Biochemist: The target is the DRBM domain of ribonuclease 3 from Leifsonia xyli subsp. xyli.

Target sequence: DPKTSLQEAAAHHGAGQPVYTVINTGPDHSKTFHATVDVGGLVTASGEGTSKKQAEMAAALSAWTALTN

Starting antibody Fv: VH: QVQLVQSGAEVKKPGSSVKVSCKASGYTSDKYRYSWVRQAPGQGLEYLGYIIPIQDTANYNDKFKGRVTITADKSTSTAYMELSSLRSEDTAVYYCARNDHDGLIVTINVWGQGTMVTVSS VL: DVVMTQSPLSLPVTLGQPASISCRSSQSLQLGQGLTVLYWFQQRPGQSPRRLIYKVSNRDSGVPDRFSGSGSGTDFTLKISRVEAEDVGVYYCMQGAQYPWTFGQGTKLEIK

This is the structural model for those sequences.
Amino acid sequence: DPKTSLQEAAAHHGAGQPVYTVINTGPDHSKTFHATVDVGGLVTASGEGTSKKQAEMAAALSAWTALTN
Amino acid sequence: QVQLVQSGAEVKKPGSSVKVSCKASGYTSDKYRYSWVRQAPGQGLEYLGYIIPIQDTANYNDKFKGRVTITADKSTSTAYMELSSLRSEDTAVYYCARNDHDGLIVTINVWGQGTMVTVSS
Amino acid sequence: DVVMTQSPLSLPVTLGQPASISCRSSQSLQLGQGLTVLYWFQQRPGQSPRRLIYKVSNRDSGVPDRFSGSGSGTDFTLKISRVEAEDVGVYYCMQGAQYPWTFGQGTKLEIK
Repeated sequence: DPKTSLQEAAAHHGAGQPVYTVINTGPDHSKTFHATVDVGGLVTASGEGTSKKQAEMAAALSAWTALTN
Repeated sequence: QVQLVQSGAEVKKPGSSVKVSCKASGYTSDKYRYSWVRQAPGQGLEYLGYIIPIQDTANYNDKFKGRVTITADKSTSTAYMELSSLRSEDTAVYYCARNDHDGLIVTINVWGQGTMVTVSS
Repeated sequence: DVVMTQSPLSLPVTLGQPASISCRSSQSLQLGQGLTVLYWFQQRPGQSPRRLIYKVSNRDSGVPDRFSGSGSGTDFTLKISRVEAEDVGVYYCMQGAQYPWTFGQGTKLEIK
């Protein structure tokens, strides 16, 4: 789970819990969700998907990659 | 191009509070993040914390443990830092700075002119 | 907190000569994908800090090319190839890899 993995990486870097912001665009039957995550002011990342959860998981994976590897 | 303009110098008694403002002007965005840093006379730089106004989220250096509050007013593009229970050791120049990012890394870039806060009996 | 140690703390230099400032961190500043989060700031007398270098070696817009940054891991260097009178001030390194952000003690550059 990228959100859980990001939370662990954030703690390792002394940051608090990741903070997500989600918006959506597009027609009601085909919305695209856009998430942005901030990790303790150290990194920020974006992701998108067909649901709020999917967008947040995409953003979380991107932020986790910036902090690790 | 963004300019950060801070409120004027203040002289305070121990035990009181101070609230410093930082107004962004020029080409601005409500998506910016703001940090606060201080510098005691003749000493180095010390990070206080930050705010992300669009998320209404602030985070603080634990060293200041409940004494610092950072807020923002998006409608006026102004960030605020309030430090309570002032001590003589809090005498310093307080800077606001705008955070930006380079790719995924959050950075500190534009600095305000600084606000001198003097705490004396 | 990550400790940033600068050397020297006082750096008198003759005009036109090179200067070199060292910064060492108590732990690696490298994040994922090879990103290293180390900055250099200049603070001229009576002024607020100004960013010179970001991510080890990238000069900010408007910074003269006589300033260069290098290093990796825990050891970093700021060099000025030919010191000019306007370079007088205090230089700080800062790490952005671990919260809270922390600064070195500063190196005061002055013309002798």

Structural biologist: All structures and binding effects here come from computation rather than measurement.

Biochemist: Numbering sequentially along each chain, with H: and L: marking the antibody's chains and target residues unprefixed, the first round changes L:Leu31 to Phe and L:Ala97 to Gln. The leucine grazes His13, Ala66 and Leu67, among others; the alanine's backbone hydrogen-bonds to His13. Does this variant outperform the start?

Structural biologist: No, it is predicted to underperform badly, so the start remains the current lead. No reliable binding pose emerges. Added bulk may be responsible, but neither mutation can be singled out.

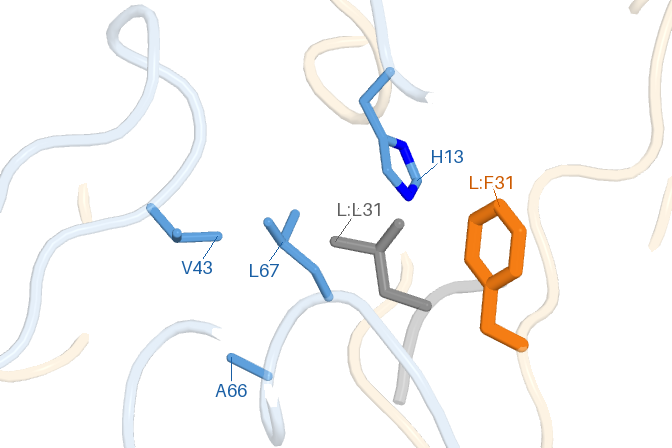
L:Leu31 to Phe, overlaid on the earlier pose, with the old side chain gray, the new one orange, and target residues His13, Val43, Ala66 and Leu67 blue. Each close-up shows one of several predicted models, with close polar atoms joined by dashes; the discussion ignores those that don't recur across predictions.

Biochemist: Is L:Gln30 to Leu with L:Gln98 to Tyr an improvement? The first has no stable target contact; the second hydrogen-bonds to the His12 backbone and rests against His13.

Structural biologist: Yes, a predicted improvement, and both are carried forward. L:Tyr98 lies against the helical His12 and His13, L:Leu30 brushes Asn69, and neighboring L:Leu31 settles onto Leu67. An aromatic ring plausibly suits the histidine pair, though this round cannot divide the credit.

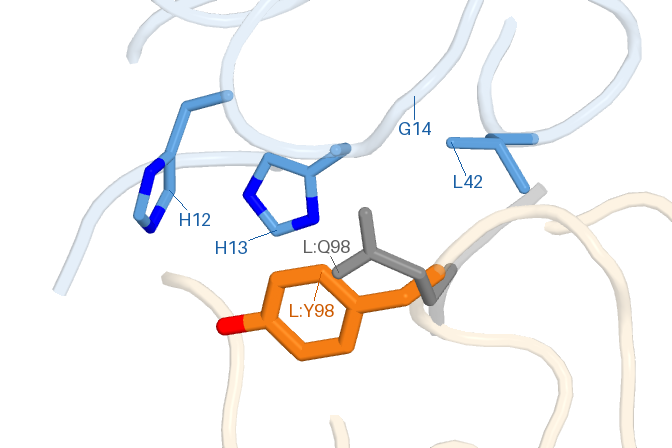
L:Gln98 to Tyr, with target His12, His13, Gly14 and Leu42.

Biochemist: H:Tyr50, in CDR-H2, touches Gly40 and hydrogen-bonds to its backbone. What would you anticipate from H:Tyr50 to Phe?

Structural biologist: Essentially no change in predicted binding, so tyrosine stays. Phenylalanine still meets Gly40, suggesting that the hydroxyl adds little against this target loop.

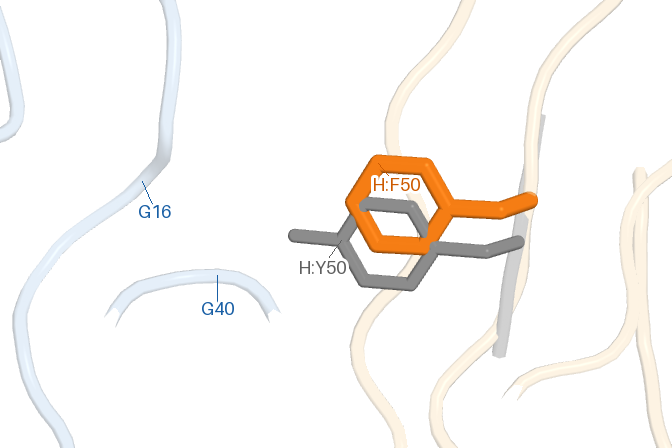
H:Tyr50 to Phe, with target Gly16 and Gly40.

Biochemist: L:Trp101, in CDR-L3, sits against Leu42. Does L:Trp101 to Ser beat the current lead?

Structural biologist: No, its computed binding is far worse. Serine makes no lasting target contact, and nearby L:Tyr99 loses its Gly14 contact and Gly40 hydrogen bond. Such a short side chain probably leaves a gap beside Leu42.

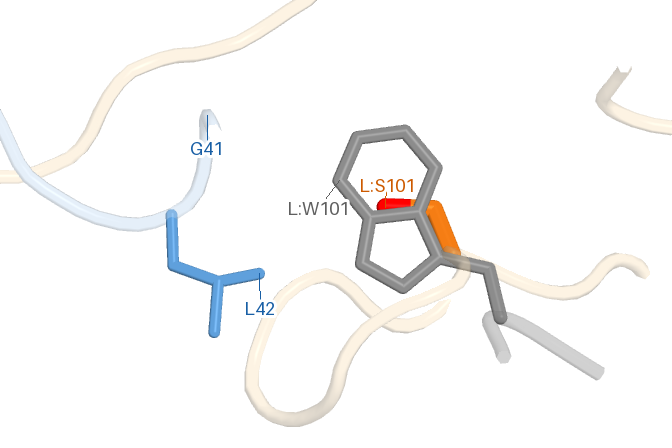
L:Trp101 to Ser, with target Gly41 and Leu42.

Biochemist: Would L:Leu31 to His be an improvement? This CDR-L1 leucine now rests on Leu67.

Structural biologist: No, the prediction is a large step backward. The variant has no dependable pose to inspect, but I infer that a polar ring substitutes poorly in a hydrophobic contact between two leucines.

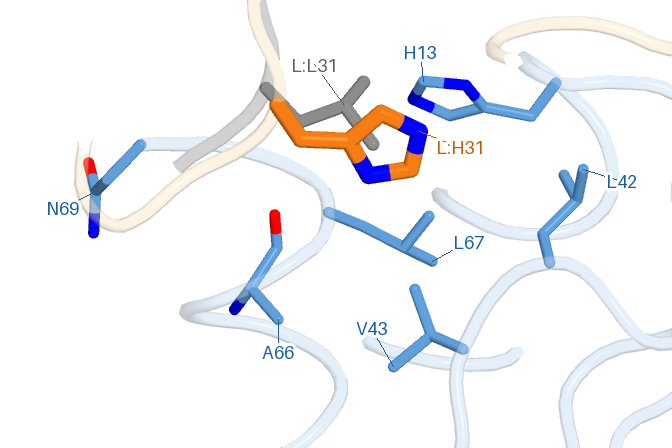
L:Leu31 to His, with target residues including His13, Ala66 and Leu67.

Biochemist: What do you expect from H:Gly103 to Ser together with L:Tyr98 to Gln? The glycine just reaches Thr44, while the tyrosine covers His12 and His13.

Structural biologist: A steep predicted decline, with no convincing placement on the target. Removing the ring may weaken the histidine contacts, and serine may restrict the CDR-H3 backbone. Either or both could matter.

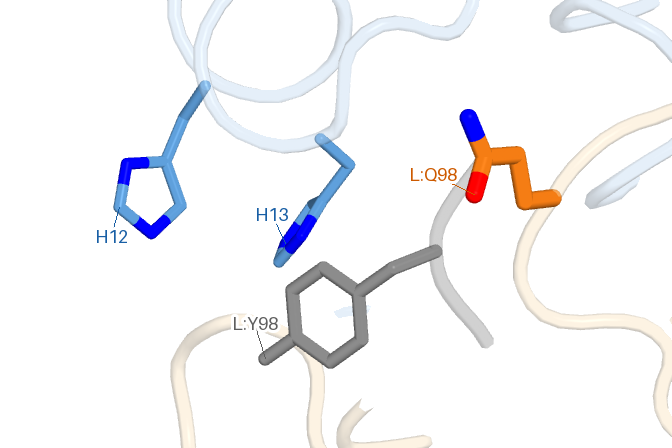
L:Tyr98 to Gln, with target His12 and His13.

Biochemist: L:Gly32 shares a backbone hydrogen bond with Ala66. Does L:Gly32 to Ser outperform the current lead?

Structural biologist: No, it is modelled to underperform. Serine hydrogen-bonds to the backbones of Thr65 and Ala66 and touches Ala66 and Asn69, while hydrogen bonds rearrange elsewhere. Those contacts don't explain the loss; perhaps glycine fits this helix end with less strain.

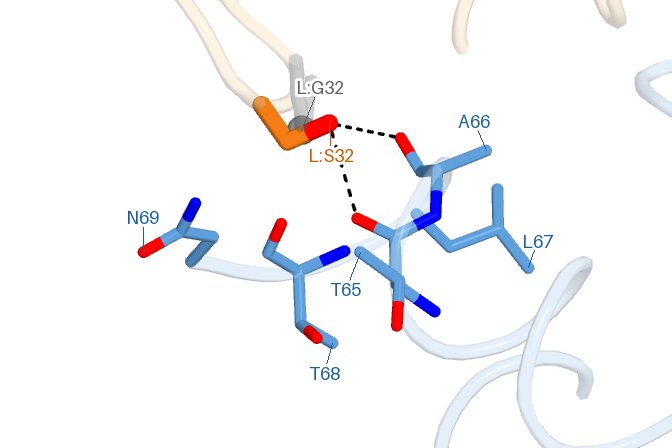
L:Gly32 to Ser, with target Thr65 through Asn69.

Biochemist: In CDR-H3, H:Leu104 and H:Val106 pair backbone to backbone with Thr44 and Leu42, and touch Ala45 and Gly41, respectively. Is H:Leu104 to Glu plus H:Val106 to Arg a step forward?

Structural biologist: No, it is a major predicted setback, and no trustworthy pose is found. Placing charges against this largely nonpolar strand probably carries a desolvation cost and disrupts the backbone pairing, although the individual effects are unknown.

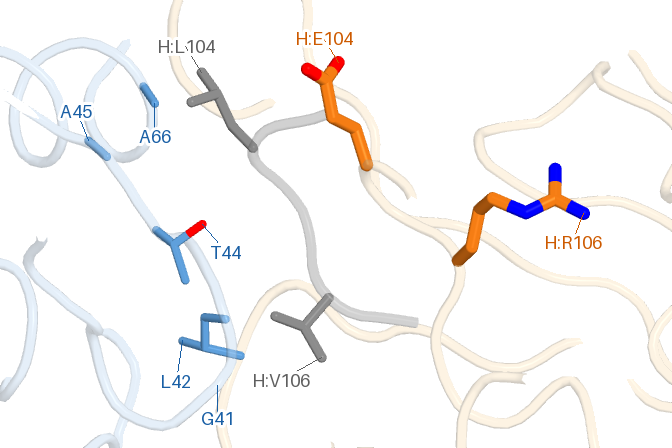
H:Leu104 to Glu and H:Val106 to Arg, overlaid on the earlier pose, with target Gly41, Leu42, Thr44, Ala45 and Ala66.

Biochemist: L:Ala97 hydrogen-bonds to His13 through its backbone. What should happen with L:Ala97 to Leu?

Structural biologist: Binding is expected to decline. Leucine keeps that bond and adds packing against His13, so the contacts offer no clear cause. The site may simply prefer a small side chain.

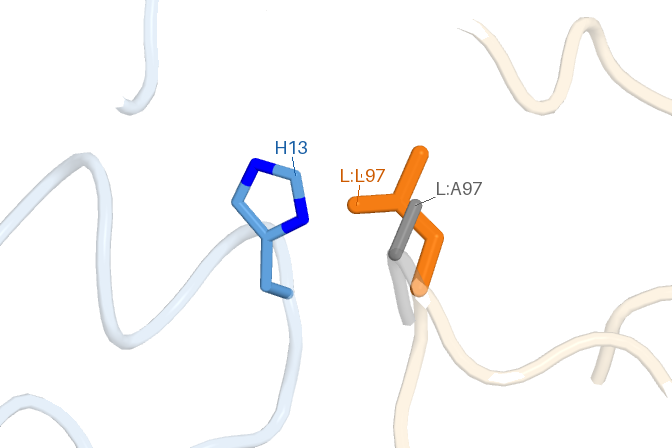
L:Ala97 to Leu, with target His13.

Biochemist: L:Tyr99 shares a backbone hydrogen bond with His13, touches Gly14, Ala15, Gly40 and Leu42, and hydrogen-bonds to the Gly40 backbone. Does L:Tyr99 to Phe do better?

Structural biologist: Yes, it is predicted to outperform, and becomes the current lead. Phenylalanine retains only the His13 bond and Leu42 contact. However, H:Tyr50 shifts its hydrogen bond from Gly40 to Gly41, and H:Ile52 meets Asp38. Removing the hydroxyl may let this target loop sit more comfortably against the heavy chain.

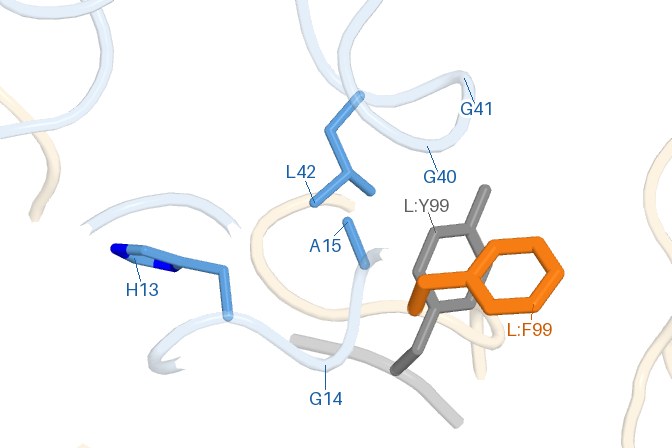
L:Tyr99 to Phe, with target His13 through Ala15 and Gly40 through Leu42.

Biochemist: L:Trp101 still leans on Leu42. Is L:Trp101 to Arg an improvement?

Structural biologist: No, the two are roughly equal in predicted binding, and tryptophan stays. Arginine instead hydrogen-bonds to the Gly41 backbone. Given the serine result, this position seems to need enough length to reach the target, with some freedom in chemistry.

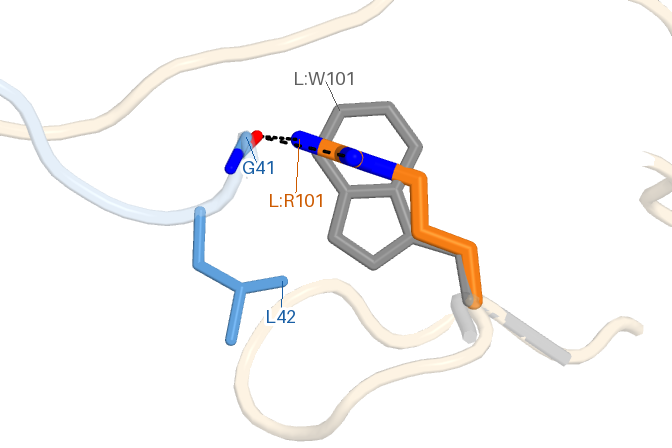
L:Trp101 to Arg, with target Gly41 and Leu42.

Biochemist: L:Tyr98 lies against His13 in the current lead. What would you anticipate from L:Tyr98 to Arg?

Structural biologist: A large decline in computed binding. Arginine touches His13 and hydrogen-bonds to the His12 backbone, as the original glutamine does, so contacts alone don't account for it. The histidines probably favor a neutral aromatic face over a flexible, positively charged neighbor.

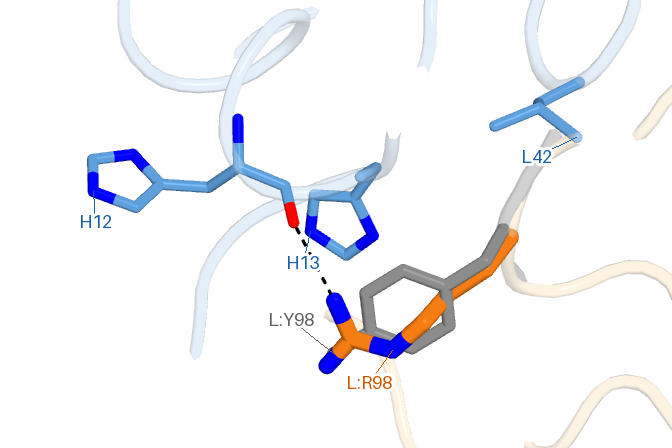
L:Tyr98 to Arg, with target His12, His13 and Leu42.

Biochemist: H:His101, in CDR-H3, contacts Thr44. Does H:His101 to Ile outperform the current lead?

Structural biologist: Yes, it is predicted to bind better, and the mutation is kept. Isoleucine contacts the same threonine, while H:Val106 stops touching it. With no new partner to explain the gain, my inference is that a branched hydrocarbon fits the Thr44 methyl group better than a polar ring does.

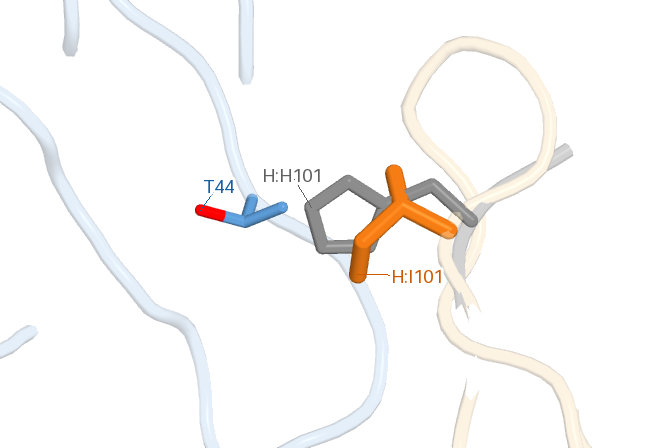
H:His101 to Ile, with target Thr44.

Biochemist: H:Asn59, in CDR-H2, makes only glancing contact with Ala15. Would H:Asn59 to Asp improve matters?

Structural biologist: No, the model gives a big step backward. Aspartate has no consistent target contact, and the antibody adopts a different pose. Since the two side chains are similar in shape, the negative charge is the likely cause.

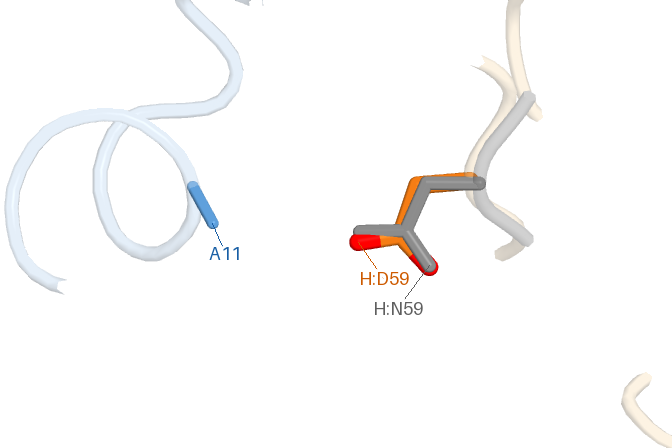
H:Asn59 to Asp, with the earlier binder overlaid on the variant's pose and target Ala11 drawn.

Biochemist: H:Arg33, in CDR-H1, forms a salt bridge with Asp38 and both hydrogen-bonds to and presses against Thr44. What outcome do you expect for H:Arg33 to Thr?

Structural biologist: A sharp drop in predicted binding, without a well-defined pose. Threonine is short and neutral, so it presumably can neither complement Asp38 nor span the two target strands.

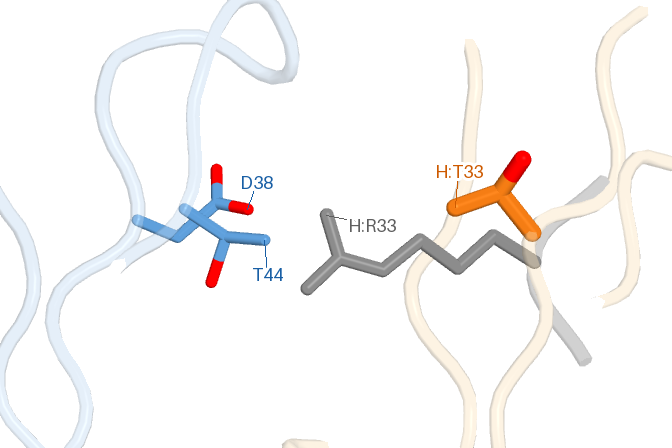
H:Arg33 to Thr, overlaid on the earlier pose, with target Asp38 and Thr44.

Biochemist: Returning to the leucine against Leu67, does L:Leu31 to Lys beat the current lead?

Structural biologist: No, it is predicted to underperform. Lysine still reaches Leu67, but L:Ala97 loses its His13 hydrogen bond and L:Tyr98 loses contact with His12. Lysine's hydrocarbon stretch may partly mimic leucine while its charge unsettles the neighbors.

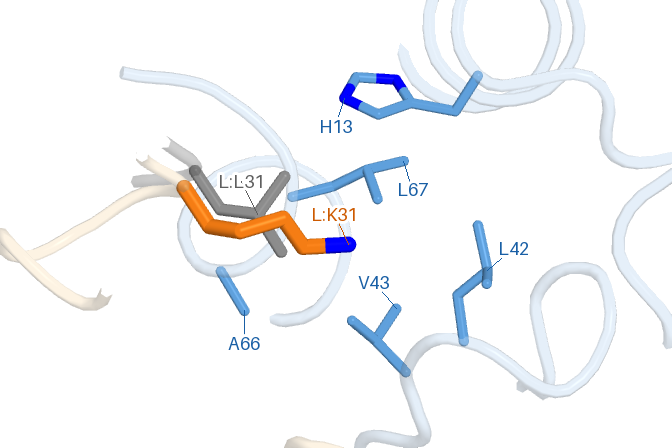
L:Leu31 to Lys, with target His13, Leu42, Val43, Ala66 and Leu67.

Biochemist: Is L:Leu31 to Ser with L:Gly96 to Leu an improvement? That leucine contacts Leu67, and the glycine skims Leu42.

Structural biologist: No, predicted binding is far worse. L:Ser31 trades the Leu67 contact for a hydrogen bond to the Ala66 backbone, while L:Leu96 still scarcely reaches Leu42. Lost hydrophobic packing is a plausible cause, but crowding from the new leucine could contribute.

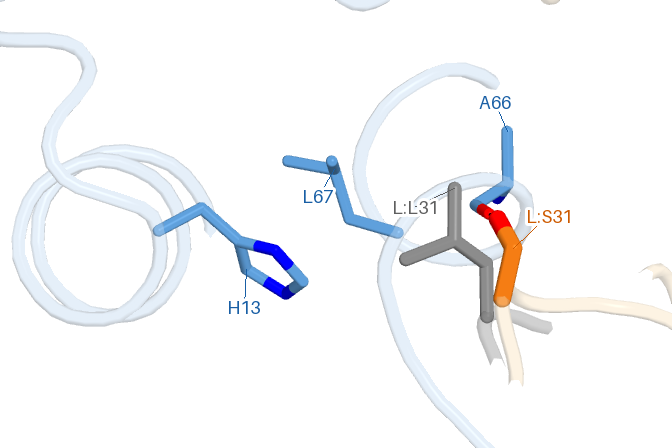
L:Leu31 to Ser, with target His13, Ala66 and Leu67.

Biochemist: Which design comes out best overall?

Structural biologist: The one combining L:Gln30 to Leu, L:Gln98 to Tyr, L:Tyr99 to Phe and H:His101 to Ile. It is predicted to bind far better than the start, with a confidently modelled interface.

Its sequence: VH: QVQLVQSGAEVKKPGSSVKVSCKASGYTSDKYRYSWVRQAPGQGLEYLGYIIPIQDTANYNDKFKGRVTITADKSTSTAYMELSSLRSEDTAVYYCARNDIDGLIVTINVWGQGTMVTVSS VL: DVVMTQSPLSLPVTLGQPASISCRSSQSLLLGQGLTVLYWFQQRPGQSPRRLIYKVSNRDSGVPDRFSGSGSGTDFTLKISRVEAEDVGVYYCMQGAYFPWTFGQGTKLEIK

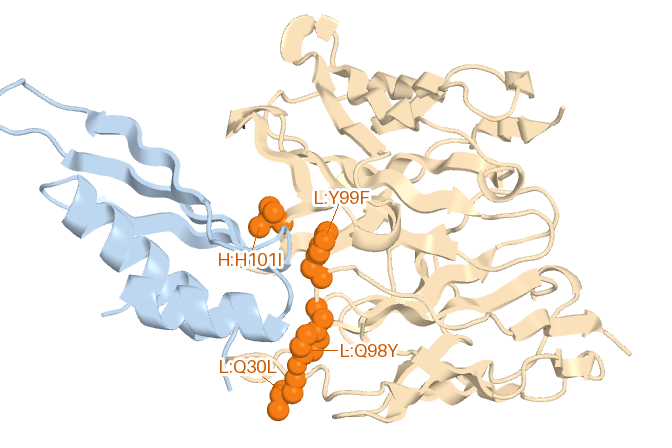
The final complex, with the target pale blue, the binder pale orange and side chains that differ from the start as orange spheres.

Biochemist: So what does this target want from a binder?

Structural biologist: Along the target's strands, the predictions favor H:Arg33 opposite Asp38, nonpolar H:Ile101 against Thr44, and hydrophobic H:Leu104 and H:Val106 pairing their backbones with Thr44 and Leu42. Around His12 and His13, they favor aromatic L:Tyr98, hydroxyl-free L:Phe99 and small L:Ala97. At the helix ending in Leu67, they favor L:Leu31 and L:Gly32. L:Leu30 meets Asn69 nearby, though its own contribution is untested.

There is room for phenylalanine at H:50 and arginine at L:101. The predictions argue against shortening H:Arg33 or L:Trp101, making L:31 polar, enlarging L:32 or L:97, putting arginine at L:98 or aspartate at H:59, and charging H:104 and H:106 together. Well-fitting side chains appear to matter more here than extra hydrogen bonds.